Client: The target is damage-inducible protein DinB from Chloroflexota: MERMINRDGLMALYSYNAYANGLLLDTVEKLTEEQFSRRCSPSHGSVRSLLLHMLECEAFFLAQCQGQRFELEVASLPALADIRRQWRQLAEEQQGWITSLTHAGLTRQVRLELRGQELVFAVWELLLQAVVHSVHHRGELSVVCTGLGYPLPTMDIILHFIKQRGQSWPFD

The starting nanobody is: QVQLQESGGGLVQPGGSLRLSCAASGSFFITSDLGWYRQPPGKQREWVATIAPNERTKYADSVKGRFAISRDNAKNTVYLQMNDLKPEDTAVYYCNAARIFLESWGQGTQVTVSS

Predicted complex (target, then binder):
Amino acid sequence: MERMINRDGLMALYSYNAYANGLLLDTVEKLTEEQFSRRCSPSHGSVRSLLLHMLECEAFFLAQCQGQRFELEVASLPALADIRRQWRQLAEEQQGWITSLTHAGLTRQVRLELRGQELVFAVWELLLQAVVHSVHHRGELSVVCTGLGYPLPTMDIILHFIKQRGQSWPFD
Amino acid sequence: QVQLQESGGGLVQPGGSLRLSCAASGSFFITSDLGWYRQPPGKQREWVATIAPNERTKYADSVKGRFAISRDNAKNTVYLQMNDLKPEDTAVYYCNAARIFLESWGQGTQVTVSS
């Protein structure tokens, strides 16, 4: 018995990731340009920089899983609209590609190099890394956005499951 | 992809100052850890200073108090201000940009501190 996340589990996580990133970006849209660029992210300097970091990490890991060169076309100081557009396109690609994966595709090994050291991961591990990493940074952004006066809405994954099933959340 | 180009090296007397610049092209400058490394004659490349996206700085012990790293995200440029230069600071200085499994290096600029 393999200890892995299967395709359906990854699809649930990636569907949630798109939902949660959407809620995040809707909140960030309320920020002024000064707030968007303000030095208030402990890990990445600004909300802009942290969003770009999350986007590029999601894109990087997908490209590595696909055996493709990592490329992401954004300005050096991208506007929120550009970040949202790129992320929407990426989310469609992520979900479309994961839908096509077989078990053999999920367990295929990918080689990465870090500081001259070769590291080997299964596709499913890198796909999991990308979305878990985005959860981590959405947590930082929740604190940062609250400090800017714009707390994030509730982003529990069970809200996403309930809404997908056509159920009402009792506190909405 | 980040492409890096150093400038500002040259010949300077002990006790002098130089400011190195490293111009970057590409969209990932603001998310990168930026750094300076140096390779003294006949030695291996060694780390000098790093500045994170949140602008936290770190320095090798040998340069603390004498060197200052900074970044200008609007100009996609990282700087190394080198003060109170010593003959042992003679080296080729390299600019570095690093982020998640990706690393870029410049071609280097020579700094020579003549006794």
């Amino acid at each position: 018995m393999e200890r892995m996340i299967n395709r359906d589990g990854l699809m649930a996580l990636y569907s949630y990731n798109a939902y949660a990133n959407g809620l995040l970006l809707d909140t960030v849209e309320k920020l002024t340009e000064e707030q968007f660029s303000r030095r208030c992210s402990p890990s990445h300097g600004s909300v802009r920089s942290l969003l770009l970091h999350m986007l590029e990490c999601e894109a990087f890991f997908l490209a590595q899983c696909q055996g493709q060169r990592f490329e992401l076309e954004v300005a050096s100081l991208p506007a929120l609209a550009d970040i949202r557009r790129q992320w929407r396109q990426l989310a469609e690609e992520q979900q479309g590609w994961i839908t096509s994966l077989t078990h053999a595709g999920l367990t295929r090994q990918v080689r990465l190099e870090l500081r001259g050291q070769e590291l080997v991961f299964a596709v499913w591990e890198l796909l999991l890394q990308a979305v878990v990493h985005s959860v981590h940074h959405r947590g930082e952004l929740s604190v940062v956005c609250t400090g800017l006066g714009y707390p994030l809405p509730t982003m529990d994954i069970i809200l996403h499951f309930i809404k997908q099933r056509g159920q009402s959340w009792p506190f909405d | 992809q980040v492409q890096l180009q150093e400038s500002g090296g040259g010949l300077v007397q002990p006790g002098g100052s130089l400011r190195l610049s490293c111009a970057a092209s590409g969209s990932f400058f603001i998310t990168s850890d930026l750094g300076w490394y140096r390779q003294p004659p006949g030695k291996q490349r060694e780390w000098v200073a790093t500045i994170a996206p949140n602008e936290r700085t770190k320095y090798a012990d040998s340069v603390k108090g004498r060197f200052a790293i900074s970044r200008d995200n609007a100009k996609n440029t990282v700087y190394l201000q080198m003060n109170d230069l010593k003959p042992e600071d003679t080296a080729v200085y390299y600019c570095n940009a690093a982020r998640i499994f990706l690393e870029s290096w410049g071609q280097g600029t020579q700094v020579t501190v003549s006794s």

Consultant: Every structure and binding outcome here is predicted from a modelled interface, not measured.

Client: Might the p.Phe28Ser+p.Arg56Asp variant, numbered sequentially along the chain, bind more poorly?

Consultant: No; it should bind better, and becomes the incumbent. In CDR1, Phe28 lies against target Glu56 and Leu72, whereas Ser28 hydrogen-bonds to that glutamate and touches target Leu52. In CDR2, Arg56 has no steady partner, while Asp56 grazes the oppositely charged target Arg39. Either change could help.

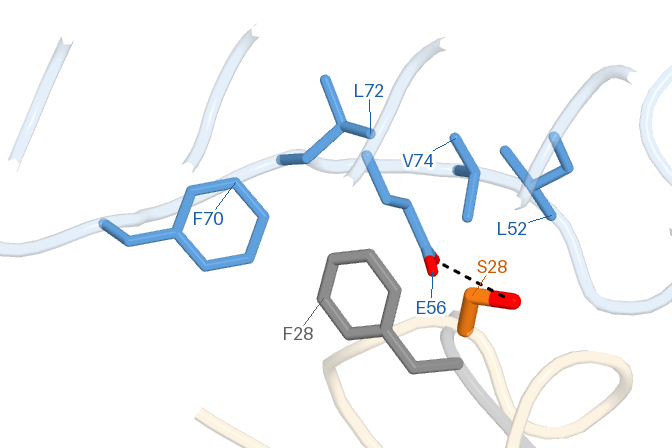
The p.Phe28Ser change (old side chain gray, new orange), with target residues including Leu52, Glu56 and Leu72 in blue. Each close-up shows one of several predicted models, with close polar atoms joined by dashes; the description keeps to bonds found in a majority of the models.

Client: Any binding benefit from p.Ser28Phe+p.Ala52Ile+p.Leu102Arg?

Consultant: None; it's a predicted liability. Phe28 trades the hydrogen bond for packing, and CDR2 position 52 makes no steady contact either way. In CDR3, Leu102 rests against target Phe60 and Phe70, but arginine only brushes Phe70, plausibly sacrificing hydrophobic contact.

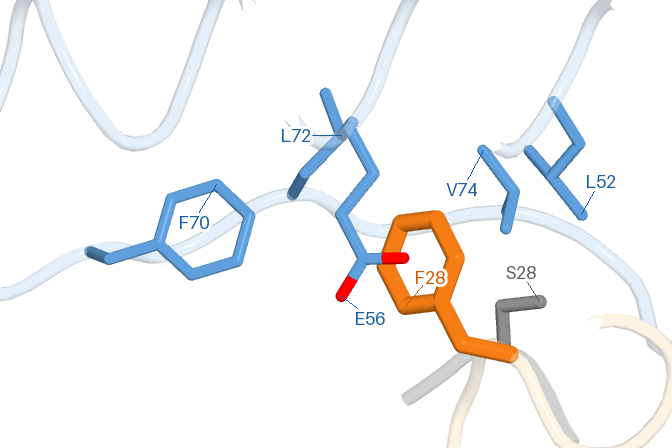
The p.Ser28Phe change beside target Leu52, Glu56 and Val74.

Client: What is the expected affinity change for p.Thr31Lys?

Consultant: A large decrease. CDR1's Thr31 nestles against target Leu52 and His53 and hydrogen-bonds to target Glu56. This candidate cannot be placed reliably, so a poor fit for the long, charged lysine is only an inference.

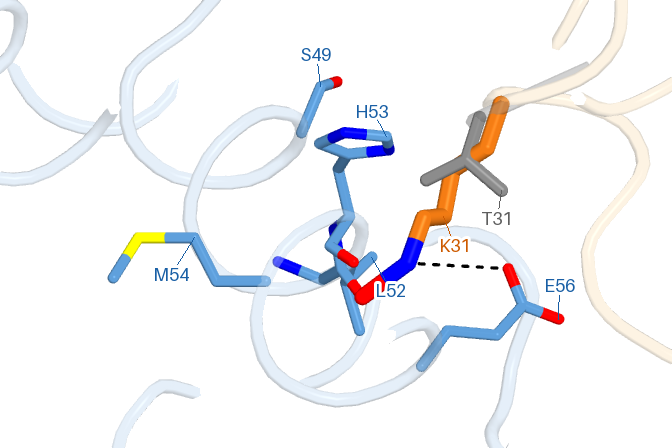
The p.Thr31Lys change beside target Leu52, His53 and Glu56.

Client: Does p.Ser28Phe+p.Ala52Thr+p.Asp56Arg bind more tightly than the incumbent?

Consultant: No; predicted binding is much weaker. Phe28 again forfeits the hydrogen bond, and Thr52 finds no steady partner. Arg56 grazes target Pro42 instead of Arg39. Undoing both earlier changes probably explains the drop.

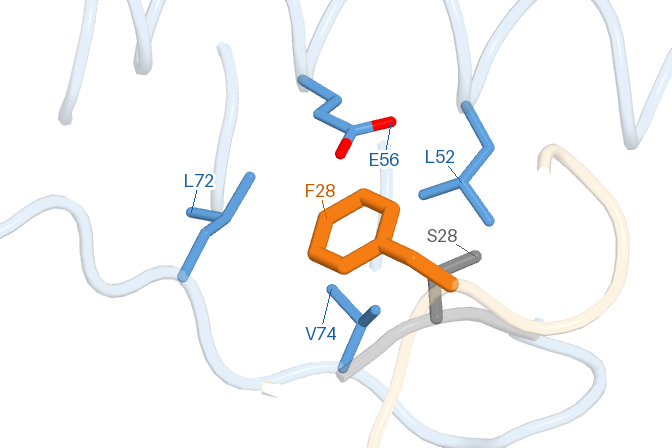
The p.Ser28Phe change near target Glu56, Leu72 and Val74.

Client: Is p.Ser28Pro expected to increase affinity?

Consultant: No; similar affinity is expected, so the incumbent stays. Proline loses the hydrogen bond but touches target Leu52, Glu56 and Val74, while binder Ile30 gains a backbone hydrogen bond to target Ser49. These may balance out.

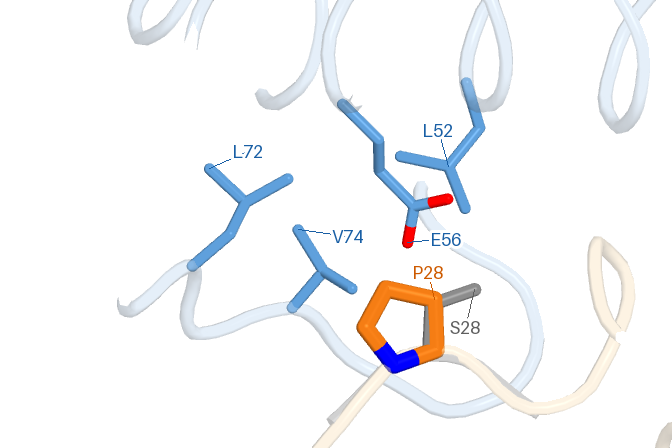
The p.Ser28Pro change beside target Leu52, Glu56 and Val74.

Client: Might p.Ser28Pro+p.Glu55Gly+p.Ile100Gly bind more poorly?

Consultant: Yes, poorer binding is expected. CDR2 loses Glu55's salt bridge to target Arg39, and CDR3 loses Ile100's packing against target Glu56, Cys57 and Phe60. Proline alone is neutral, which points toward the glycines, with no side chains to replace those contacts.

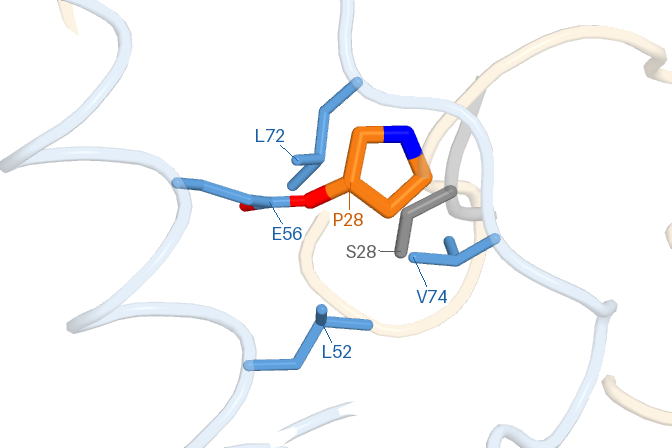
The p.Ser28Pro change near target Glu56, Leu72 and Val74.

Client: Any binding benefit from p.Phe29Ile?

Consultant: Yes, a predicted benefit, making this the incumbent. Neither residue at this CDR1 position steadily touches the target, so the effect may come through loop shape. Binder Ser28 switches its hydrogen bond from target Glu56 to the backbone of target Ser76, and binder Ile30's backbone bonds to target Ser49.

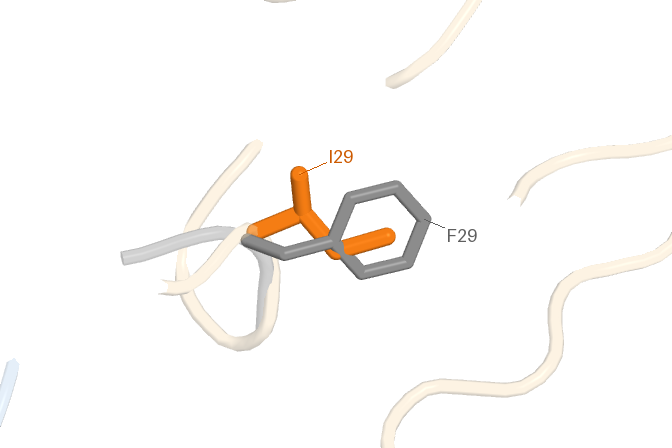
The p.Phe29Ile change, with no target residue close enough to draw.

Client: What affinity change is expected for p.Gly26Ser+p.Ser28Glu?

Consultant: A large decrease. CDR1 position 26 loses its faint touch on target Glu73, and Glu28 loses serine's hold on target Ser76. Binder Ser27's hydrogen bond to the target's Leu72 backbone also disappears. The loop may need glycine's flexibility, or tolerate the charge badly.

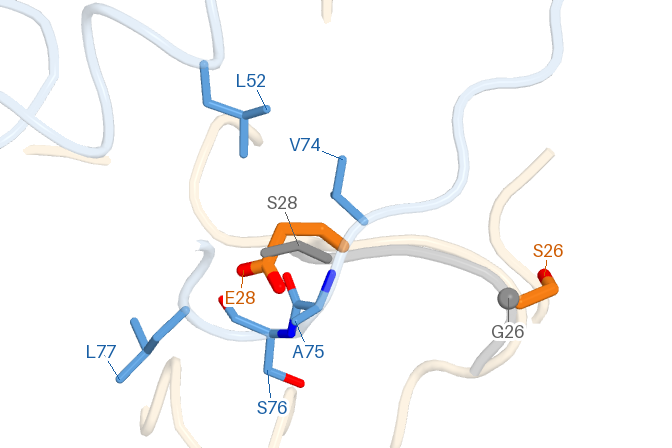
The p.Gly26Ser+p.Ser28Glu changes near target Val74, Ala75 and Ser76.

Client: Does p.Ser28Ile+p.Glu55Leu+p.Phe101Leu bind more tightly than the incumbent?

Consultant: No; modelled binding is far weaker. CDR3's Phe101 spans target Phe60, Phe61, Leu112, Leu114 and Leu119, whereas the smaller leucine reaches only Phe60 and Leu114. Ile28 and Leu55 still touch target Ser76 and Arg39 respectively, but without the hydrogen bond and salt bridge, so blame may be shared.

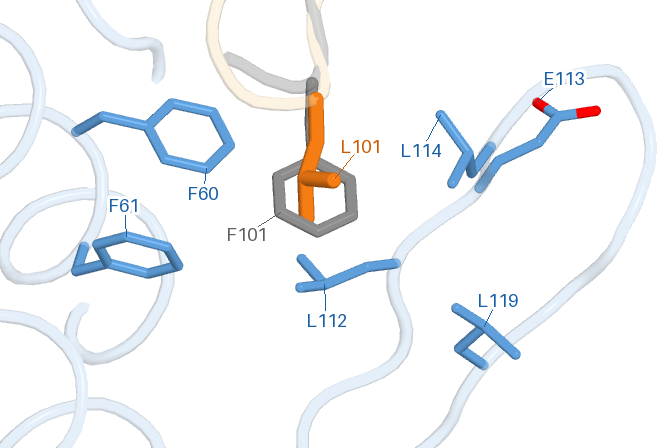
The p.Phe101Leu change among target Phe60, Phe61, Leu112 and Leu114.

Client: Is p.Ile100Val expected to increase affinity?

Consultant: No; no real difference is expected, and isoleucine stays. Valine, also branched and hydrophobic, keeps the contacts with target Glu56, Cys57 and Phe60, although binder Phe101 slips off target Leu112.

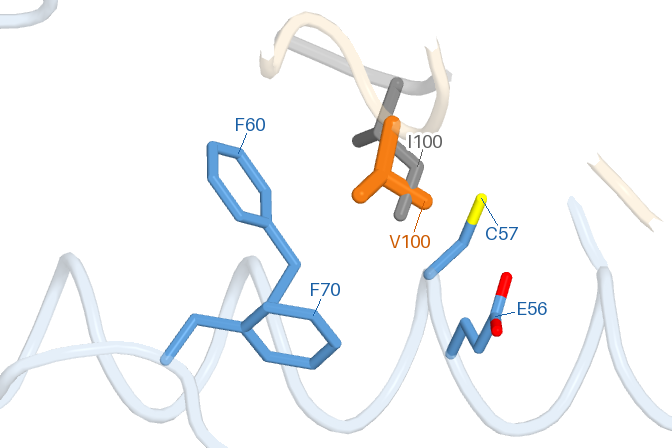
The p.Ile100Val change beside target Glu56, Cys57 and Phe60.

Client: Might p.Ser28Pro+p.Glu55Gly bind more poorly?

Consultant: No; predicted binding is similar, and the incumbent stands. Pro28 touches target Val74 and Ser76 without hydrogen bonding. Binder Asp56 takes over the salt bridge to target Arg39, perhaps compensating for Glu55. This suggests that p.Ile100Gly hurts the earlier candidate containing this pair, though the backgrounds differ.

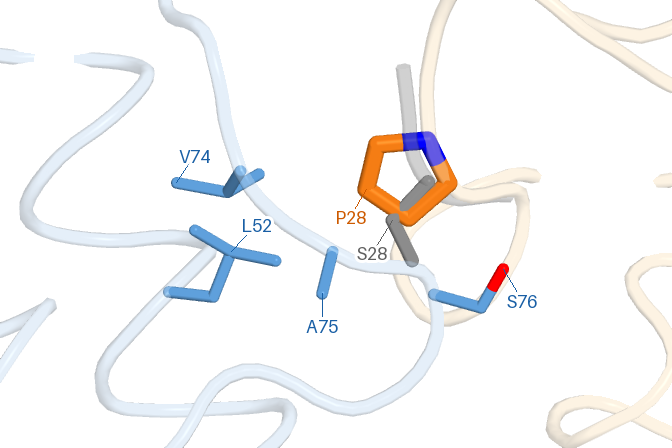
The p.Ser28Pro change beside target Val74 and Ser76.

Client: Any binding benefit from p.Gly26Asp+p.Ser27Asn?

Consultant: None; it's predicted to be a major liability. Asp26 has no steady partner. Asn27 bonds to the target backbone at Val74 and Ala75 rather than Leu72, and binder Ser28 loses target Ser76. New hydrogen bonds apparently cannot offset the disturbance to CDR1.

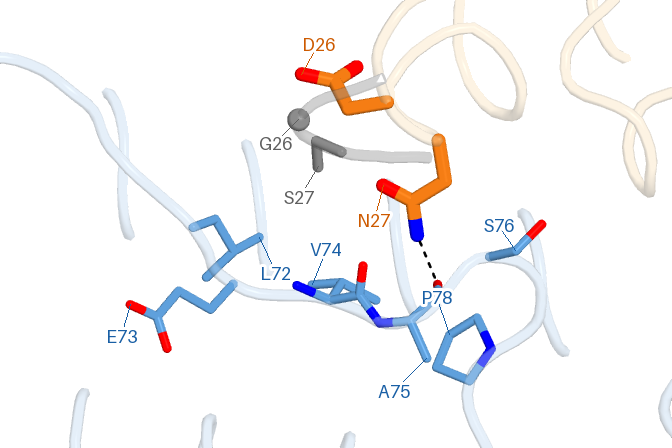
The p.Gly26Asp+p.Ser27Asn changes near target Leu72, Val74 and Ala75.

Client: What is the expected affinity change for p.Glu55Trp+p.Ile100Asn?

Consultant: None to speak of, so neither is kept. Trp55 replaces the salt bridge with packing against target Arg39 and Gly45, while polar Asn100 only skims target His53 and Cys57. A gain at one site might mask a loss at the other.

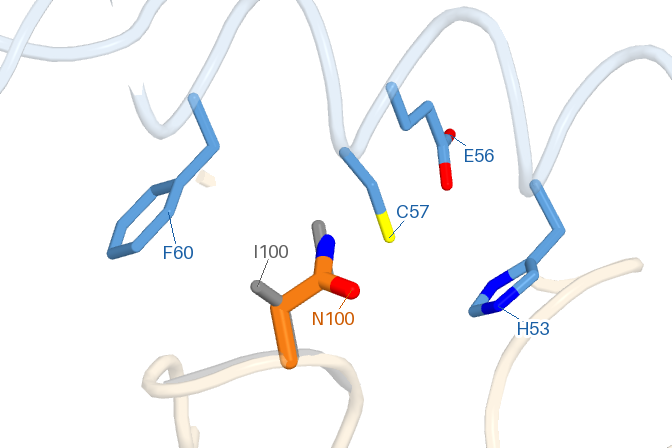
The p.Ile100Asn change near target His53, Cys57 and Phe60.

Client: Does p.Ser32Ala+p.Glu55Tyr+p.Ala98Leu bind more tightly than the incumbent?

Consultant: Yes, tighter binding is predicted, and all three carry forward. Tyr55 lies against target Arg39 without the salt bridge; aromatic rings often pair well with arginine. CDR3's Leu98 newly grazes target Arg115, CDR1 position 32 still lacks steady contact, and binder Asn54 gains target His44 while losing a hydrogen bond to target Arg39. No single change can take the credit.

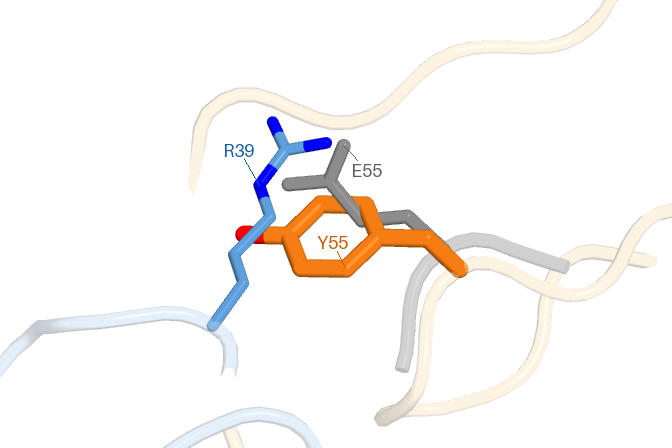
The p.Glu55Tyr change beside target Arg39.

Client: Is p.Thr31Trp+p.Tyr55Val expected to increase affinity?

Consultant: No; a decrease is expected. Trp31 keeps threonine's partners and adds target Ser49, but binder Ile30 loses its backbone bond to that serine. Val55 still touches target Arg39. Tryptophan's bulk or the missing tyrosine ring could be responsible.

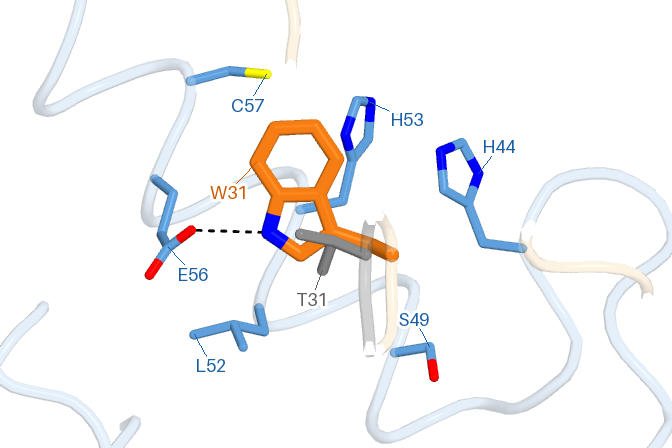
The p.Thr31Trp change among target Ser49, Leu52, His53 and Glu56.

Client: Might p.Ile30Leu+p.Asn96Asp bind more poorly?

Consultant: No; similar binding is predicted, so the incumbent remains. CDR1's Leu30 keeps target Ser49 and adds target Arg48, Leu52 and Leu77. CDR3's Asp96 turns a faint contact with target Arg115 into a salt bridge. The contacts don't explain the lack of benefit.

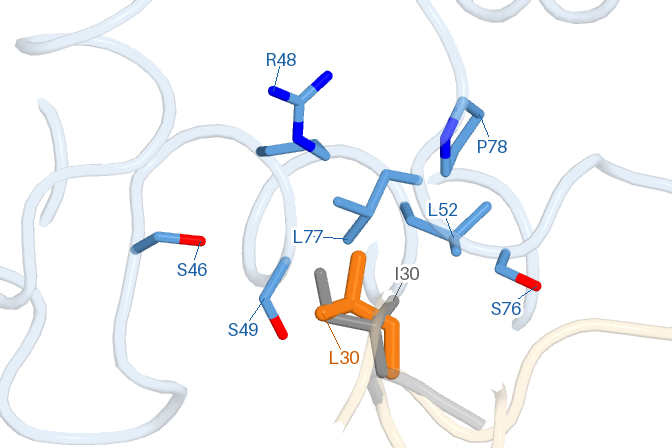
The p.Ile30Leu change among target Arg48, Ser49, Leu52 and Leu77.

Client: Any binding benefit from p.Ile30Tyr+p.Arg99Asn+p.Phe101Val?

Consultant: None; it's a large predicted liability. Tyr30 spreads further and bonds to the target's Ser76 backbone, but binder Ser27 and Ser28 lose their hydrogen bonds. In CDR3, Asn99 reduces a salt bridge with target Glu56 to a hydrogen bond, and Val101 reaches only target Phe60 and Phe70. Each loss may contribute.

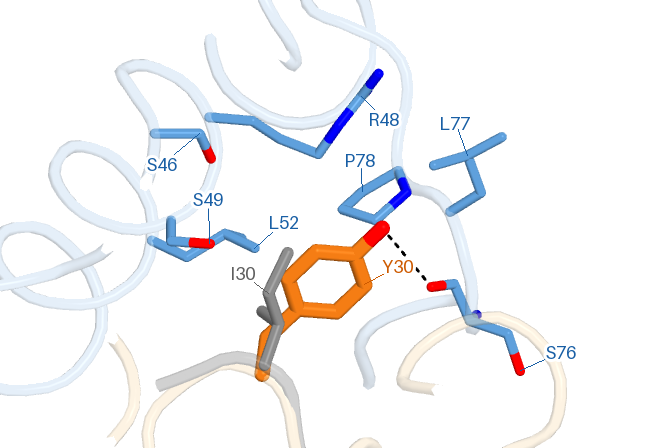
The p.Ile30Tyr change near target Ser49, Ser76 and Leu77.

Client: Which candidate is best overall?

Consultant: The one carrying p.Phe28Ser+p.Phe29Ile+p.Ser32Ala+p.Glu55Tyr+p.Arg56Asp+p.Ala98Leu, with a confidently modelled interface and far better predicted binding than the start: QVQLQESGGGLVQPGGSLRLSCAASGSSIITADLGWYRQPPGKQREWVATIAPNYDTKYADSVKGRFAISRDNAKNTVYLQMNDLKPEDTAVYYCNALRIFLESWGQGTQVTVSS

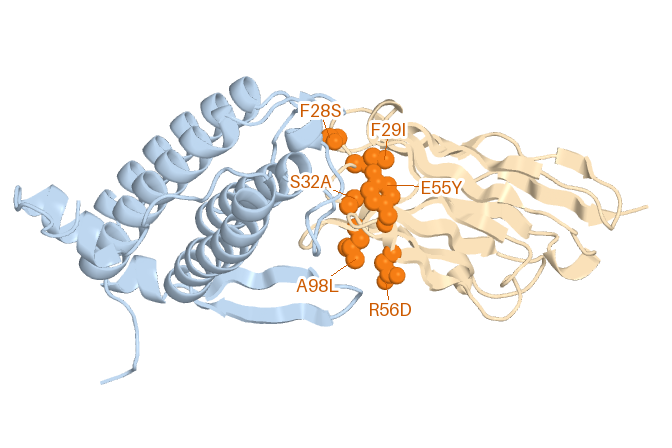
The final complex, with target pale blue, binder pale orange and changed side chains as orange spheres.

Client: What does this target want from a binder?

Consultant: In CDR1, the predictions favor small residues along the target's Leu72 to Ser76 loop: Gly26, with Ser27 and Ser28 bonding to its backbone, though Pro28 is tolerated. Ile29 seems to help indirectly, position 30 accepts isoleucine or leucine, and compact, polar Thr31 suits the target helix at Glu56.

In CDR2, they favor Tyr55 and Asp56 near target Arg39, although neither is tested alone. In CDR3, they favor positive Arg99 against target Glu56, Glu103 against target Arg115, and hydrophobic residues around target Phe60: isoleucine or valine at 100, aromatic Phe101, and Leu102.

They disfavor lysine at binder position 31 and, on evidence from combined changes, Trp31, Phe28, replacing Gly26, shrinking Phe101 or putting arginine at 102. Extra contacts alone do not ensure better predicted binding.